Researcher: The target is a DUF2442 domain-containing protein from Caldilineaceae.

Target sequence: MDRLLHPSSADIAGGYHTADPLTWPPEFVLAVTAVEHVAAHRLRLTFSDGYAREIDFEPFLTSSVHPQIRQFLDLENFLDFRLEDGDLVWGEYELCFAIADLYTGQL

Starting nanobody, numbered sequentially along its chain: QVQLVESGGGLVRPGGSLRLSCAASGSISGILVMGWYRQAPGKQRELVARIDDSGETEYADSVKGRFTISRDNAKNAVYLQMNSLKPEDTAVYYCNAIRLMKQLLLYWGQGTQVTVSS

Modeller: All structures and binding outcomes here are computed predictions, and experiments might show something different.

Researcher: What does E56→I in the binder's CDR2 do?

Modeller: It is predicted to be neutral, so the starting design remains the incumbent. Neither glutamate nor isoleucine keeps in contact with the target.

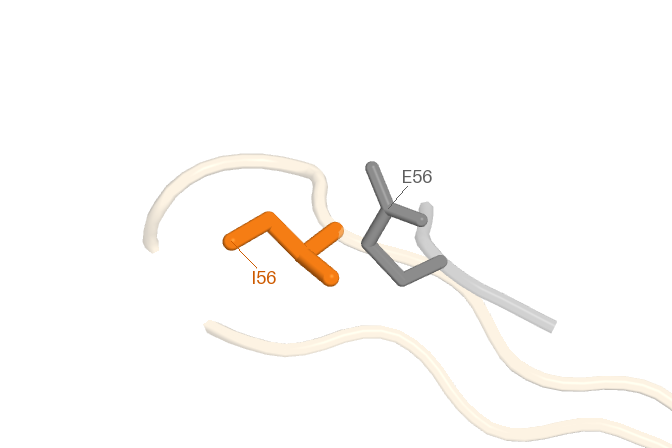
E56→I, with the old side chain gray and the new one orange; target residues, blue in close-ups, are too distant to appear. Dashes in these pictures mark polar contacts in a single prediction; only those that persist from model to model count as bonds in the text.

Researcher: And E58→Y in CDR2 with Y107→Q in CDR3?

Modeller: The pair ranks worse and is dropped. Binder Y107 hydrogen-bonds to target E27, while E58 grazes target Y51. The variant cannot be placed reliably, leaving the cause unclear.

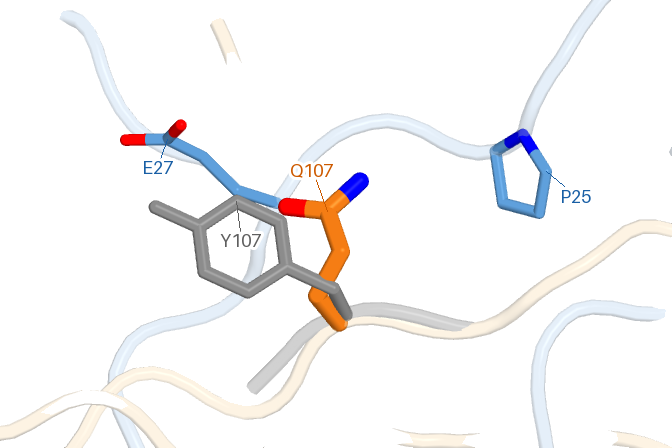
Y107→Q overlaid on the earlier pose, near target P25 and E27.

Researcher: What about E56→I with the CDR3 edits I98→V, L106→A and Y107→K?

Modeller: Predicted affinity rises, and all four carry forward. The smaller V98 and A106 leave target D49 and both touch its L30, with A106 keeping the backbone hydrogen bond to target F28. K107 bonds to the target's P25 backbone and lies against its E27, a plausible neighbor for a positive charge. The binder repositions, bringing its Q1 and V2 against that glutamate. No edit earns individual credit.

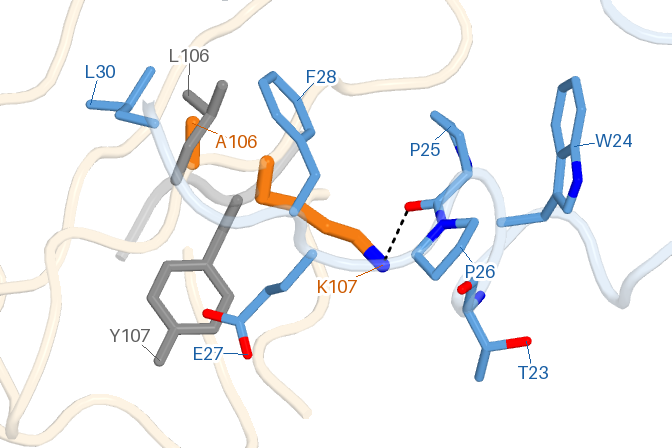
L106→A and Y107→K beside target P25, E27, F28 and L30.

Researcher: How about L32→D in CDR1, with V98→I and K107→N?

Modeller: They are strongly disfavored by the calculation. In the incumbent, L32 brushes target T104, V98 meets target L30 and Y103, and K107 sits by target E27. Losing a positive charge while adding a negative one may suit this acidic site poorly, but the new arrangement is uncertain.

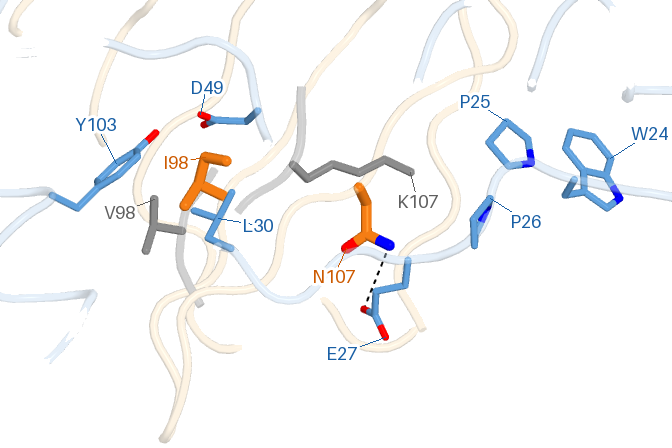
K107→N and V98→I with target P25, E27, L30 and Y103.

Researcher: And I28→T in CDR1 with S54→T in CDR2?

Modeller: This ranks better and becomes the incumbent. Neither position engages the target before or after, and binder K107 stops resting against target P25, so the contacts do not explain the gain.

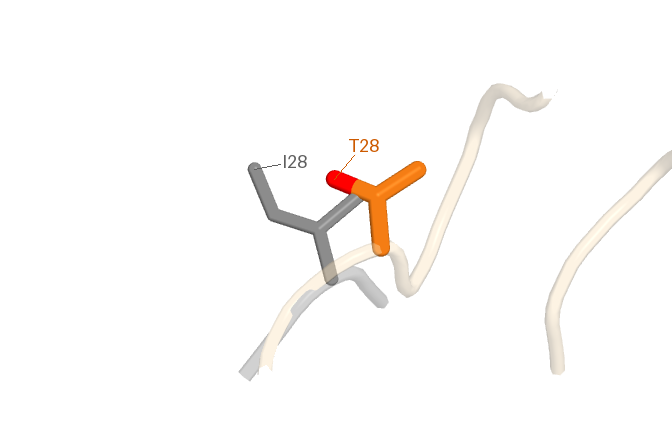
I28→T, with no target residue near enough to draw.

Researcher: What happens with E58→Q, R99→G and A106→W?

Modeller: Predicted affinity falls sharply, with no dependable binding geometry. The incumbent's E58 hydrogen-bonds to target Y51, and its CDR3 residue R99 forms a salt bridge with target E27, which glycine cannot make. Tryptophan may also crowd target F28 and L30, where alanine fits.

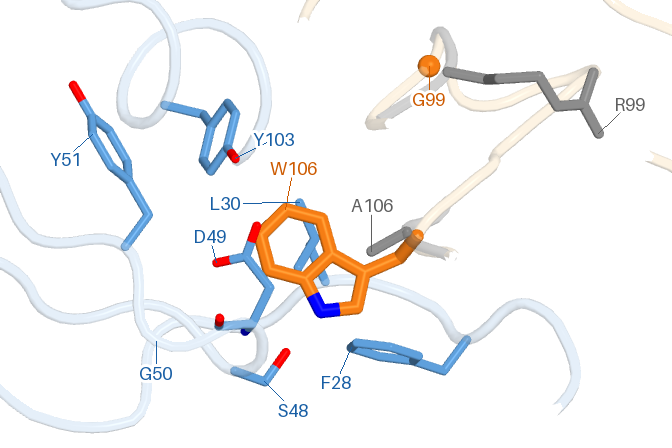
A106→W and R99→G overlaid on the earlier pose, near target F28, L30 and D49.

Researcher: And L104→V alone, in CDR3?

Modeller: It ranks far worse, so leucine stays. Binder L104 pairs its backbone with target L30 and nestles among target L30, I99, A100 and Y103. Valine's shorter reach may matter in this particular loop sequence, though there is no trustworthy pose to confirm that.

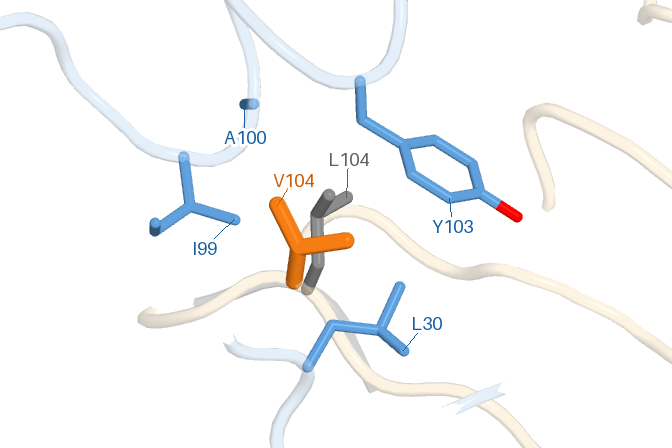
L104→V overlaid on the earlier pose, among target L30, I99, A100 and Y103.

Researcher: What about M101→S in the same loop?

Modeller: It is predicted to be beneficial and is kept. Neither residue makes a lasting target contact, so the interface offers no explanation. A small polar side chain may simply suit the loop.

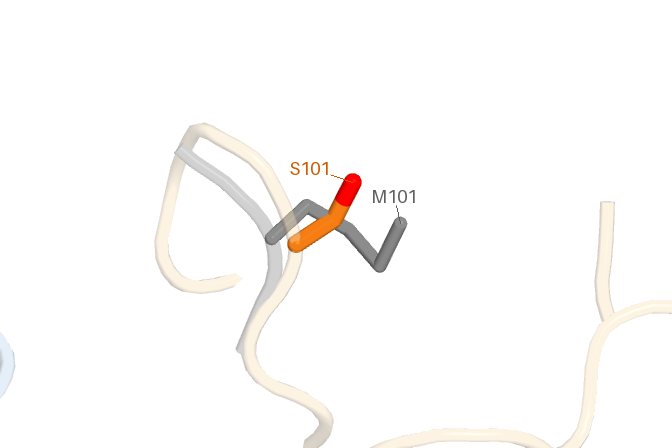
M101→S, with no target residue within drawing range.

Researcher: What if I56→E, A106→L and K107→Y restore those starting residues?

Modeller: Predicted affinity decreases greatly. L106 keeps the backbone bond to target F28, but trades side-chain contact with it for target D49. Y107 bonds to target E27, replacing lysine's bonds to the target's T23 and P25 backbone, and the binder reorients. Since the lone edit at binder position 56 is neutral, positions 106 and 107 are the likelier cause.

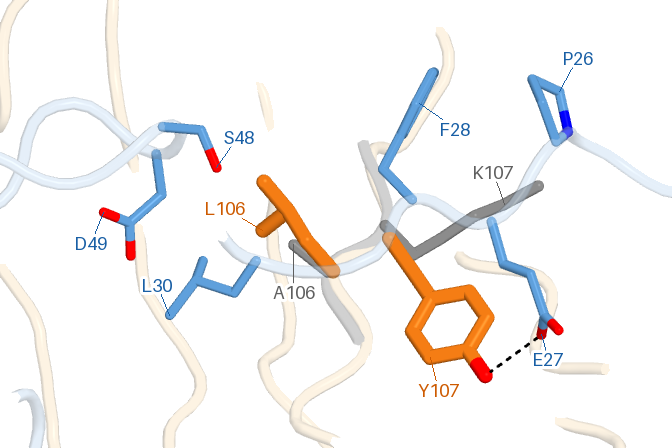
A106→L and K107→Y near target E27, F28, L30 and D49, with the old binder overlaid on the new pose.

Researcher: And V98→A with L105→I, both in CDR3?

Modeller: The pair is predicted to be strongly deleterious. Binder V98 touches target L30 and Y103, and L105 lies across target E27 and V29. Shortening one and moving the other's branch point could loosen that fit, but the variant's placement is unresolved.

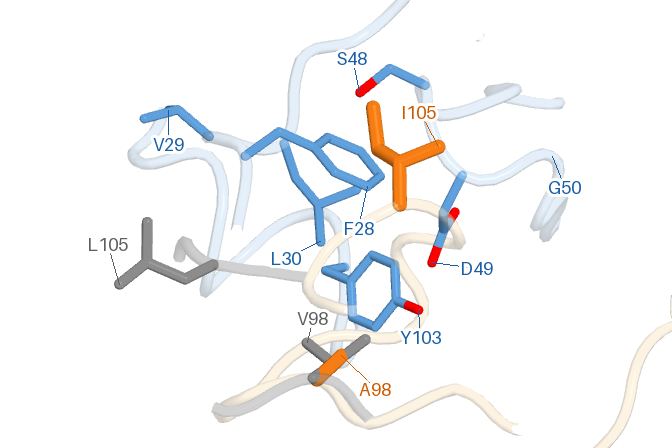
L105→I and V98→A overlaid on the earlier pose, near target V29, L30 and Y103.

Researcher: How do T54→N, Q103→E, A106→L and K107→Y fare?

Modeller: They rank far worse. Binder position 54 stays out of contact, and 103 still touches target V29. L106 again reaches target D49, Y107 lacks lysine's bonds to the target backbone, and the binder moves. The repetition suggests that A106 and K107 are the better pairing.

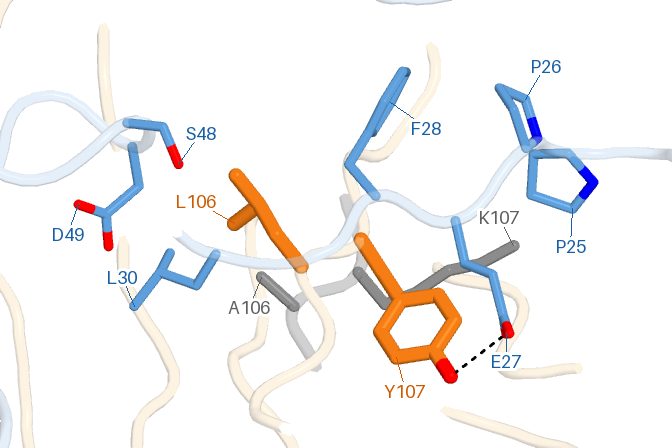
A106→L and K107→Y beside target P25, E27, F28 and D49.

Researcher: What about R50→Y in CDR2, with V98→I and L104→G?

Modeller: Predicted affinity falls steeply, and no convincing pose emerges. All three incumbent residues contact target Y103, with R50 hydrogen-bonding to it and to target Y51. Glycine also removes the side chain facing target L30, I99 and A100, probably leaving that hydrophobic patch uncovered.

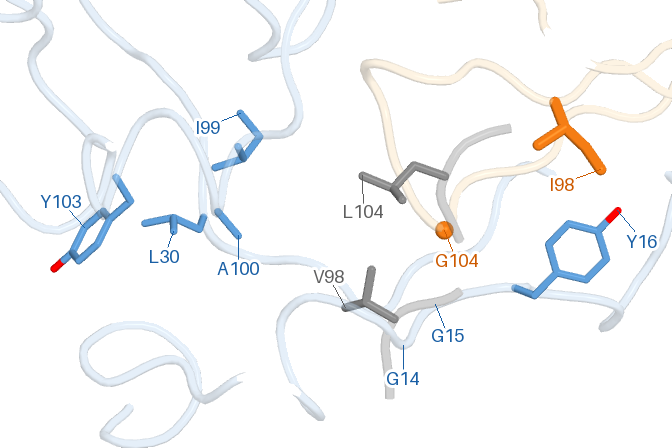
L104→G and V98→I with target L30, I99, A100 and Y103.

Researcher: And R50→G with E58→K?

Modeller: These are heavily disfavored by the calculation. Both original CDR2 residues hydrogen-bond to target Y51 and lie against it. Deleting one side chain and reversing the other's charge plausibly dismantles that arrangement, although the new contacts cannot be assigned.

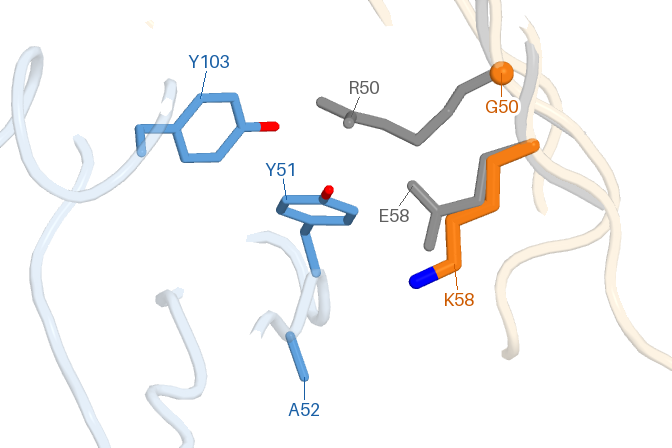
E58→K and R50→G overlaid on the earlier pose, near target Y51 and Y103.

Researcher: What comes of G30→N in CDR1, with L100→D and L104→V in CDR3?

Modeller: Predicted affinity increases, giving a new incumbent. V104 keeps the backbone bond and its contacts with target L30, I99 and A100, but loses target Y103. D100 only skims target A100, where leucine sat closely, and N30 stays off the interface. Meanwhile, binder L32 and V33 reach target A100 and Y103, respectively. That compensation may explain why valine is tolerated here despite its cost alone.

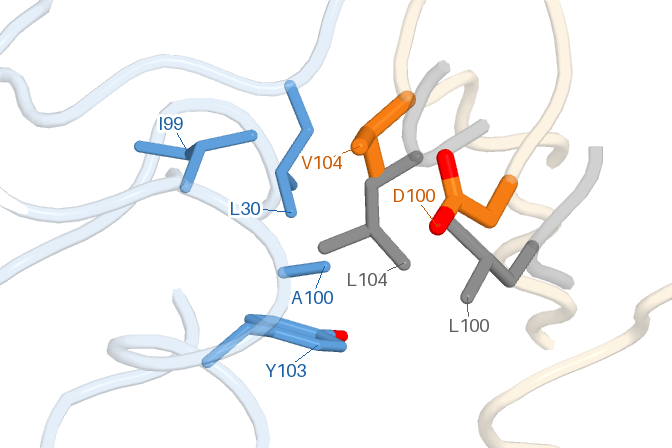
L104→V and L100→D among target L30, I99, A100 and Y103.

Researcher: And R50→K with N96→K, A106→S and K107→F in CDR3?

Modeller: The set ranks far worse and cannot be positioned with confidence. Binder R50 now bonds to both the side chain and backbone of target Y103, which lysine may not reproduce. N96 only grazes target D49 and Y103. Serine adds polarity beside target F28, and phenylalanine cannot make K107's hydrogen bonds. Any of these could contribute.

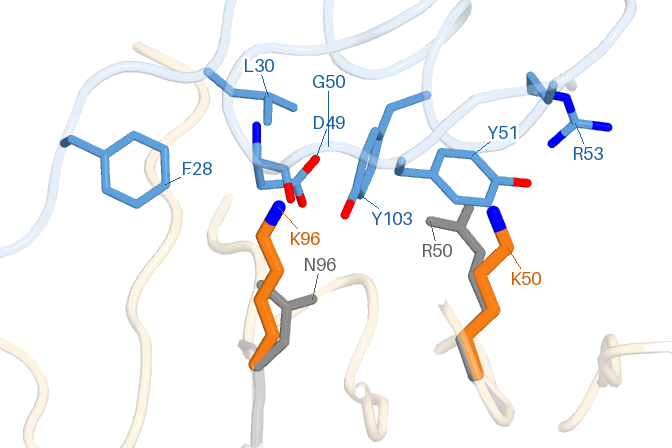
R50→K and N96→K overlaid on the earlier pose, near target D49, Y51, R53 and Y103.

Researcher: How about I56→D, D100→H and L105→A?

Modeller: Predicted affinity decreases sharply. H100 gains closer contact with target A100, but A105 no longer reaches target V29, and D56 remains uninvolved. As the binder moves, its R50 and K107 lose backbone bonds to target Y103 and T23, respectively. Leucine at 105 may help hold the alignment.

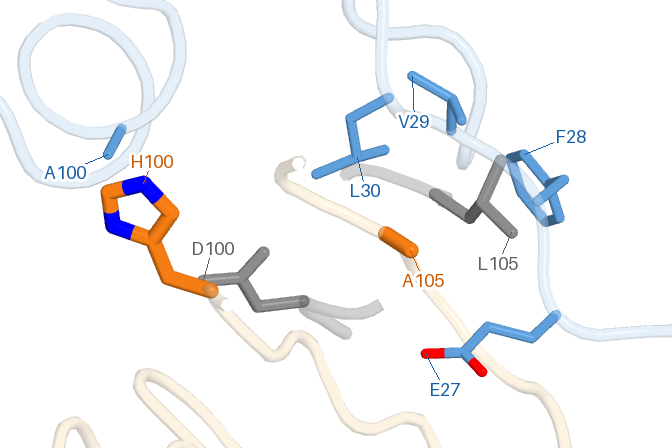
L105→A and D100→H beside target E27, V29 and A100.

Researcher: And D52→Y in CDR2, with I56→L and D100→F?

Modeller: They are predicted to be strongly deleterious. Whereas D52 hardly reaches target Q106, Y52 hydrogen-bonds to target Y51 and R53 and touches its T104. However, neither L56 nor F100 holds a contact, and the displaced binder loses L32's contact with target A100 and R50's bond to the target's Y103 backbone. New hydrogen bonds need not improve the whole interface.

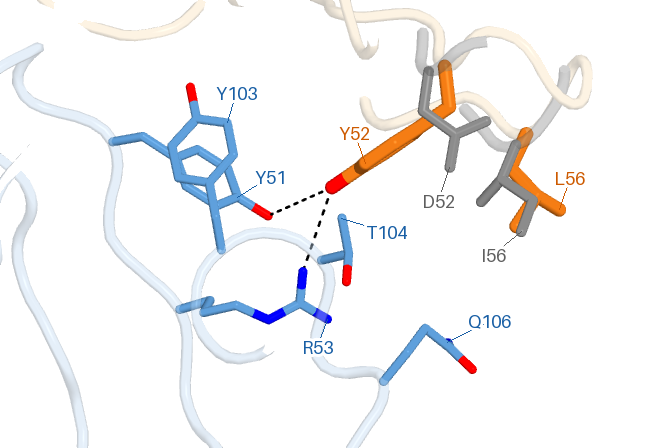
D52→Y and I56→L with target Y51, R53, T104 and Q106.

Researcher: What about R50→P, V104→T, L105→Q and A106→Y?

Modeller: This trial ranks far worse, without a credible pose. Binder residues 104 to 106 run along the target's hydrophobic F28, V29 and L30, where added polarity and bulk probably fit poorly. Proline also cannot supply R50's hydrogen bonds.

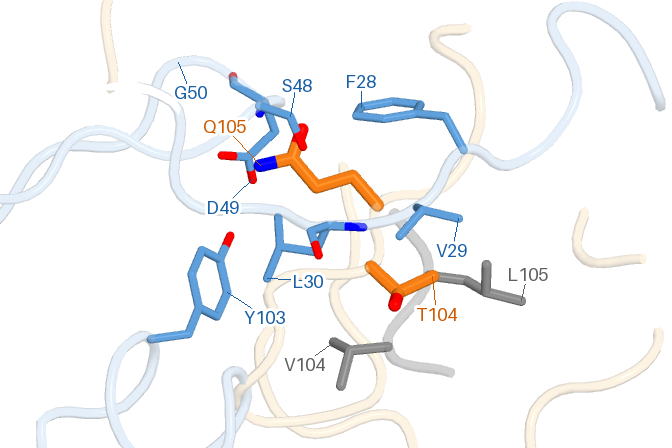
V104→T and L105→Q overlaid on the earlier pose, along target F28, V29 and L30.

Researcher: And R50→M with N96→Y?

Modeller: Predicted affinity falls greatly. Methionine still touches target Y51 but loses arginine's bonds to target Y103, while Y96 remains as marginal as asparagine. The binder settles differently, and its K107 releases the target's T23 and P25 backbone. Hydrophobic contact at position 50 seems insufficient, though the edits are not separated.

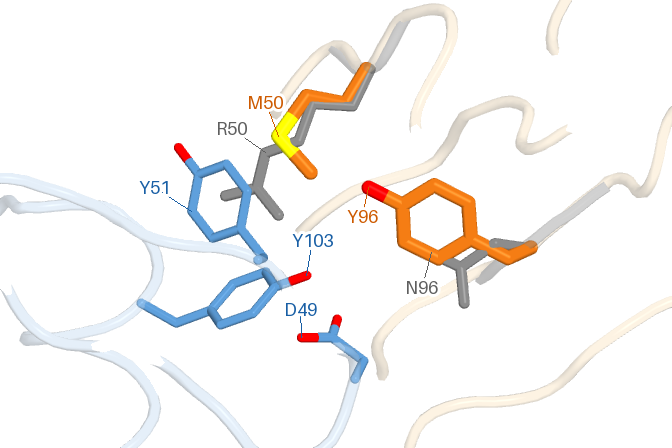
R50→M and N96→Y near target D49, Y51 and Y103, with the old binder overlaid on the new pose.

Researcher: Which design is best overall?

Modeller: The incumbent carrying I28→T, G30→N, S54→T, E56→I, I98→V, L100→D, M101→S, L104→V, L106→A and Y107→K. It ranks far better than the start, with a confidently predicted interface.

Final sequence: QVQLVESGGGLVRPGGSLRLSCAASGSTSNILVMGWYRQAPGKQRELVARIDDTGITEYADSVKGRFTISRDNAKNAVYLQMNSLKPEDTAVYYCNAVRDSKQVLAKWGQGTQVTVSS

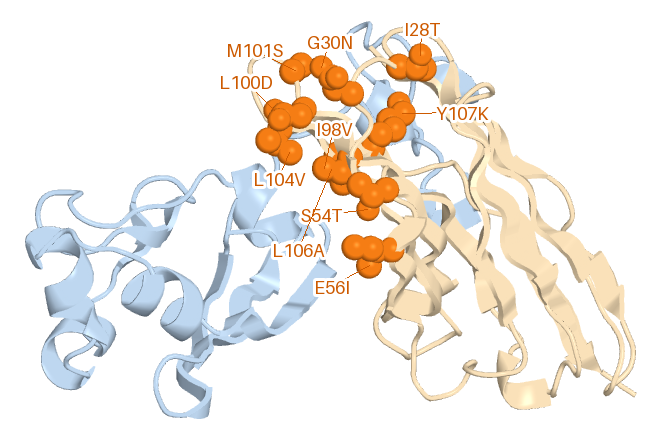
The final complex, with the target pale blue, the binder pale orange and side chains that differ from the start as orange spheres.

Researcher: What does this target want from a binder?

Modeller: The predictions favor a CDR3 whose backbone at 104 and 106 pairs with target L30 and F28. Its side chains there are hydrophobic: leucine or, depending on context, valine at 104, leucine at 105 and a small alanine at 106. Binder R99 and K107 bring positive charge to target E27, with lysine also bonding to the nearby target backbone. Around target Y51 and Y103, the preferred binder offers hydrogen bonds from R50 and E58 and nonpolar contact from V33 and V98.

The predictions argue against replacing binder R50, restoring L106 with Y107, or putting glycine, polar residues or large aromatics into 104 to 106. Most of that evidence comes from combined edits, and L104→V shows how much an edit's outcome can depend on those accompanying it.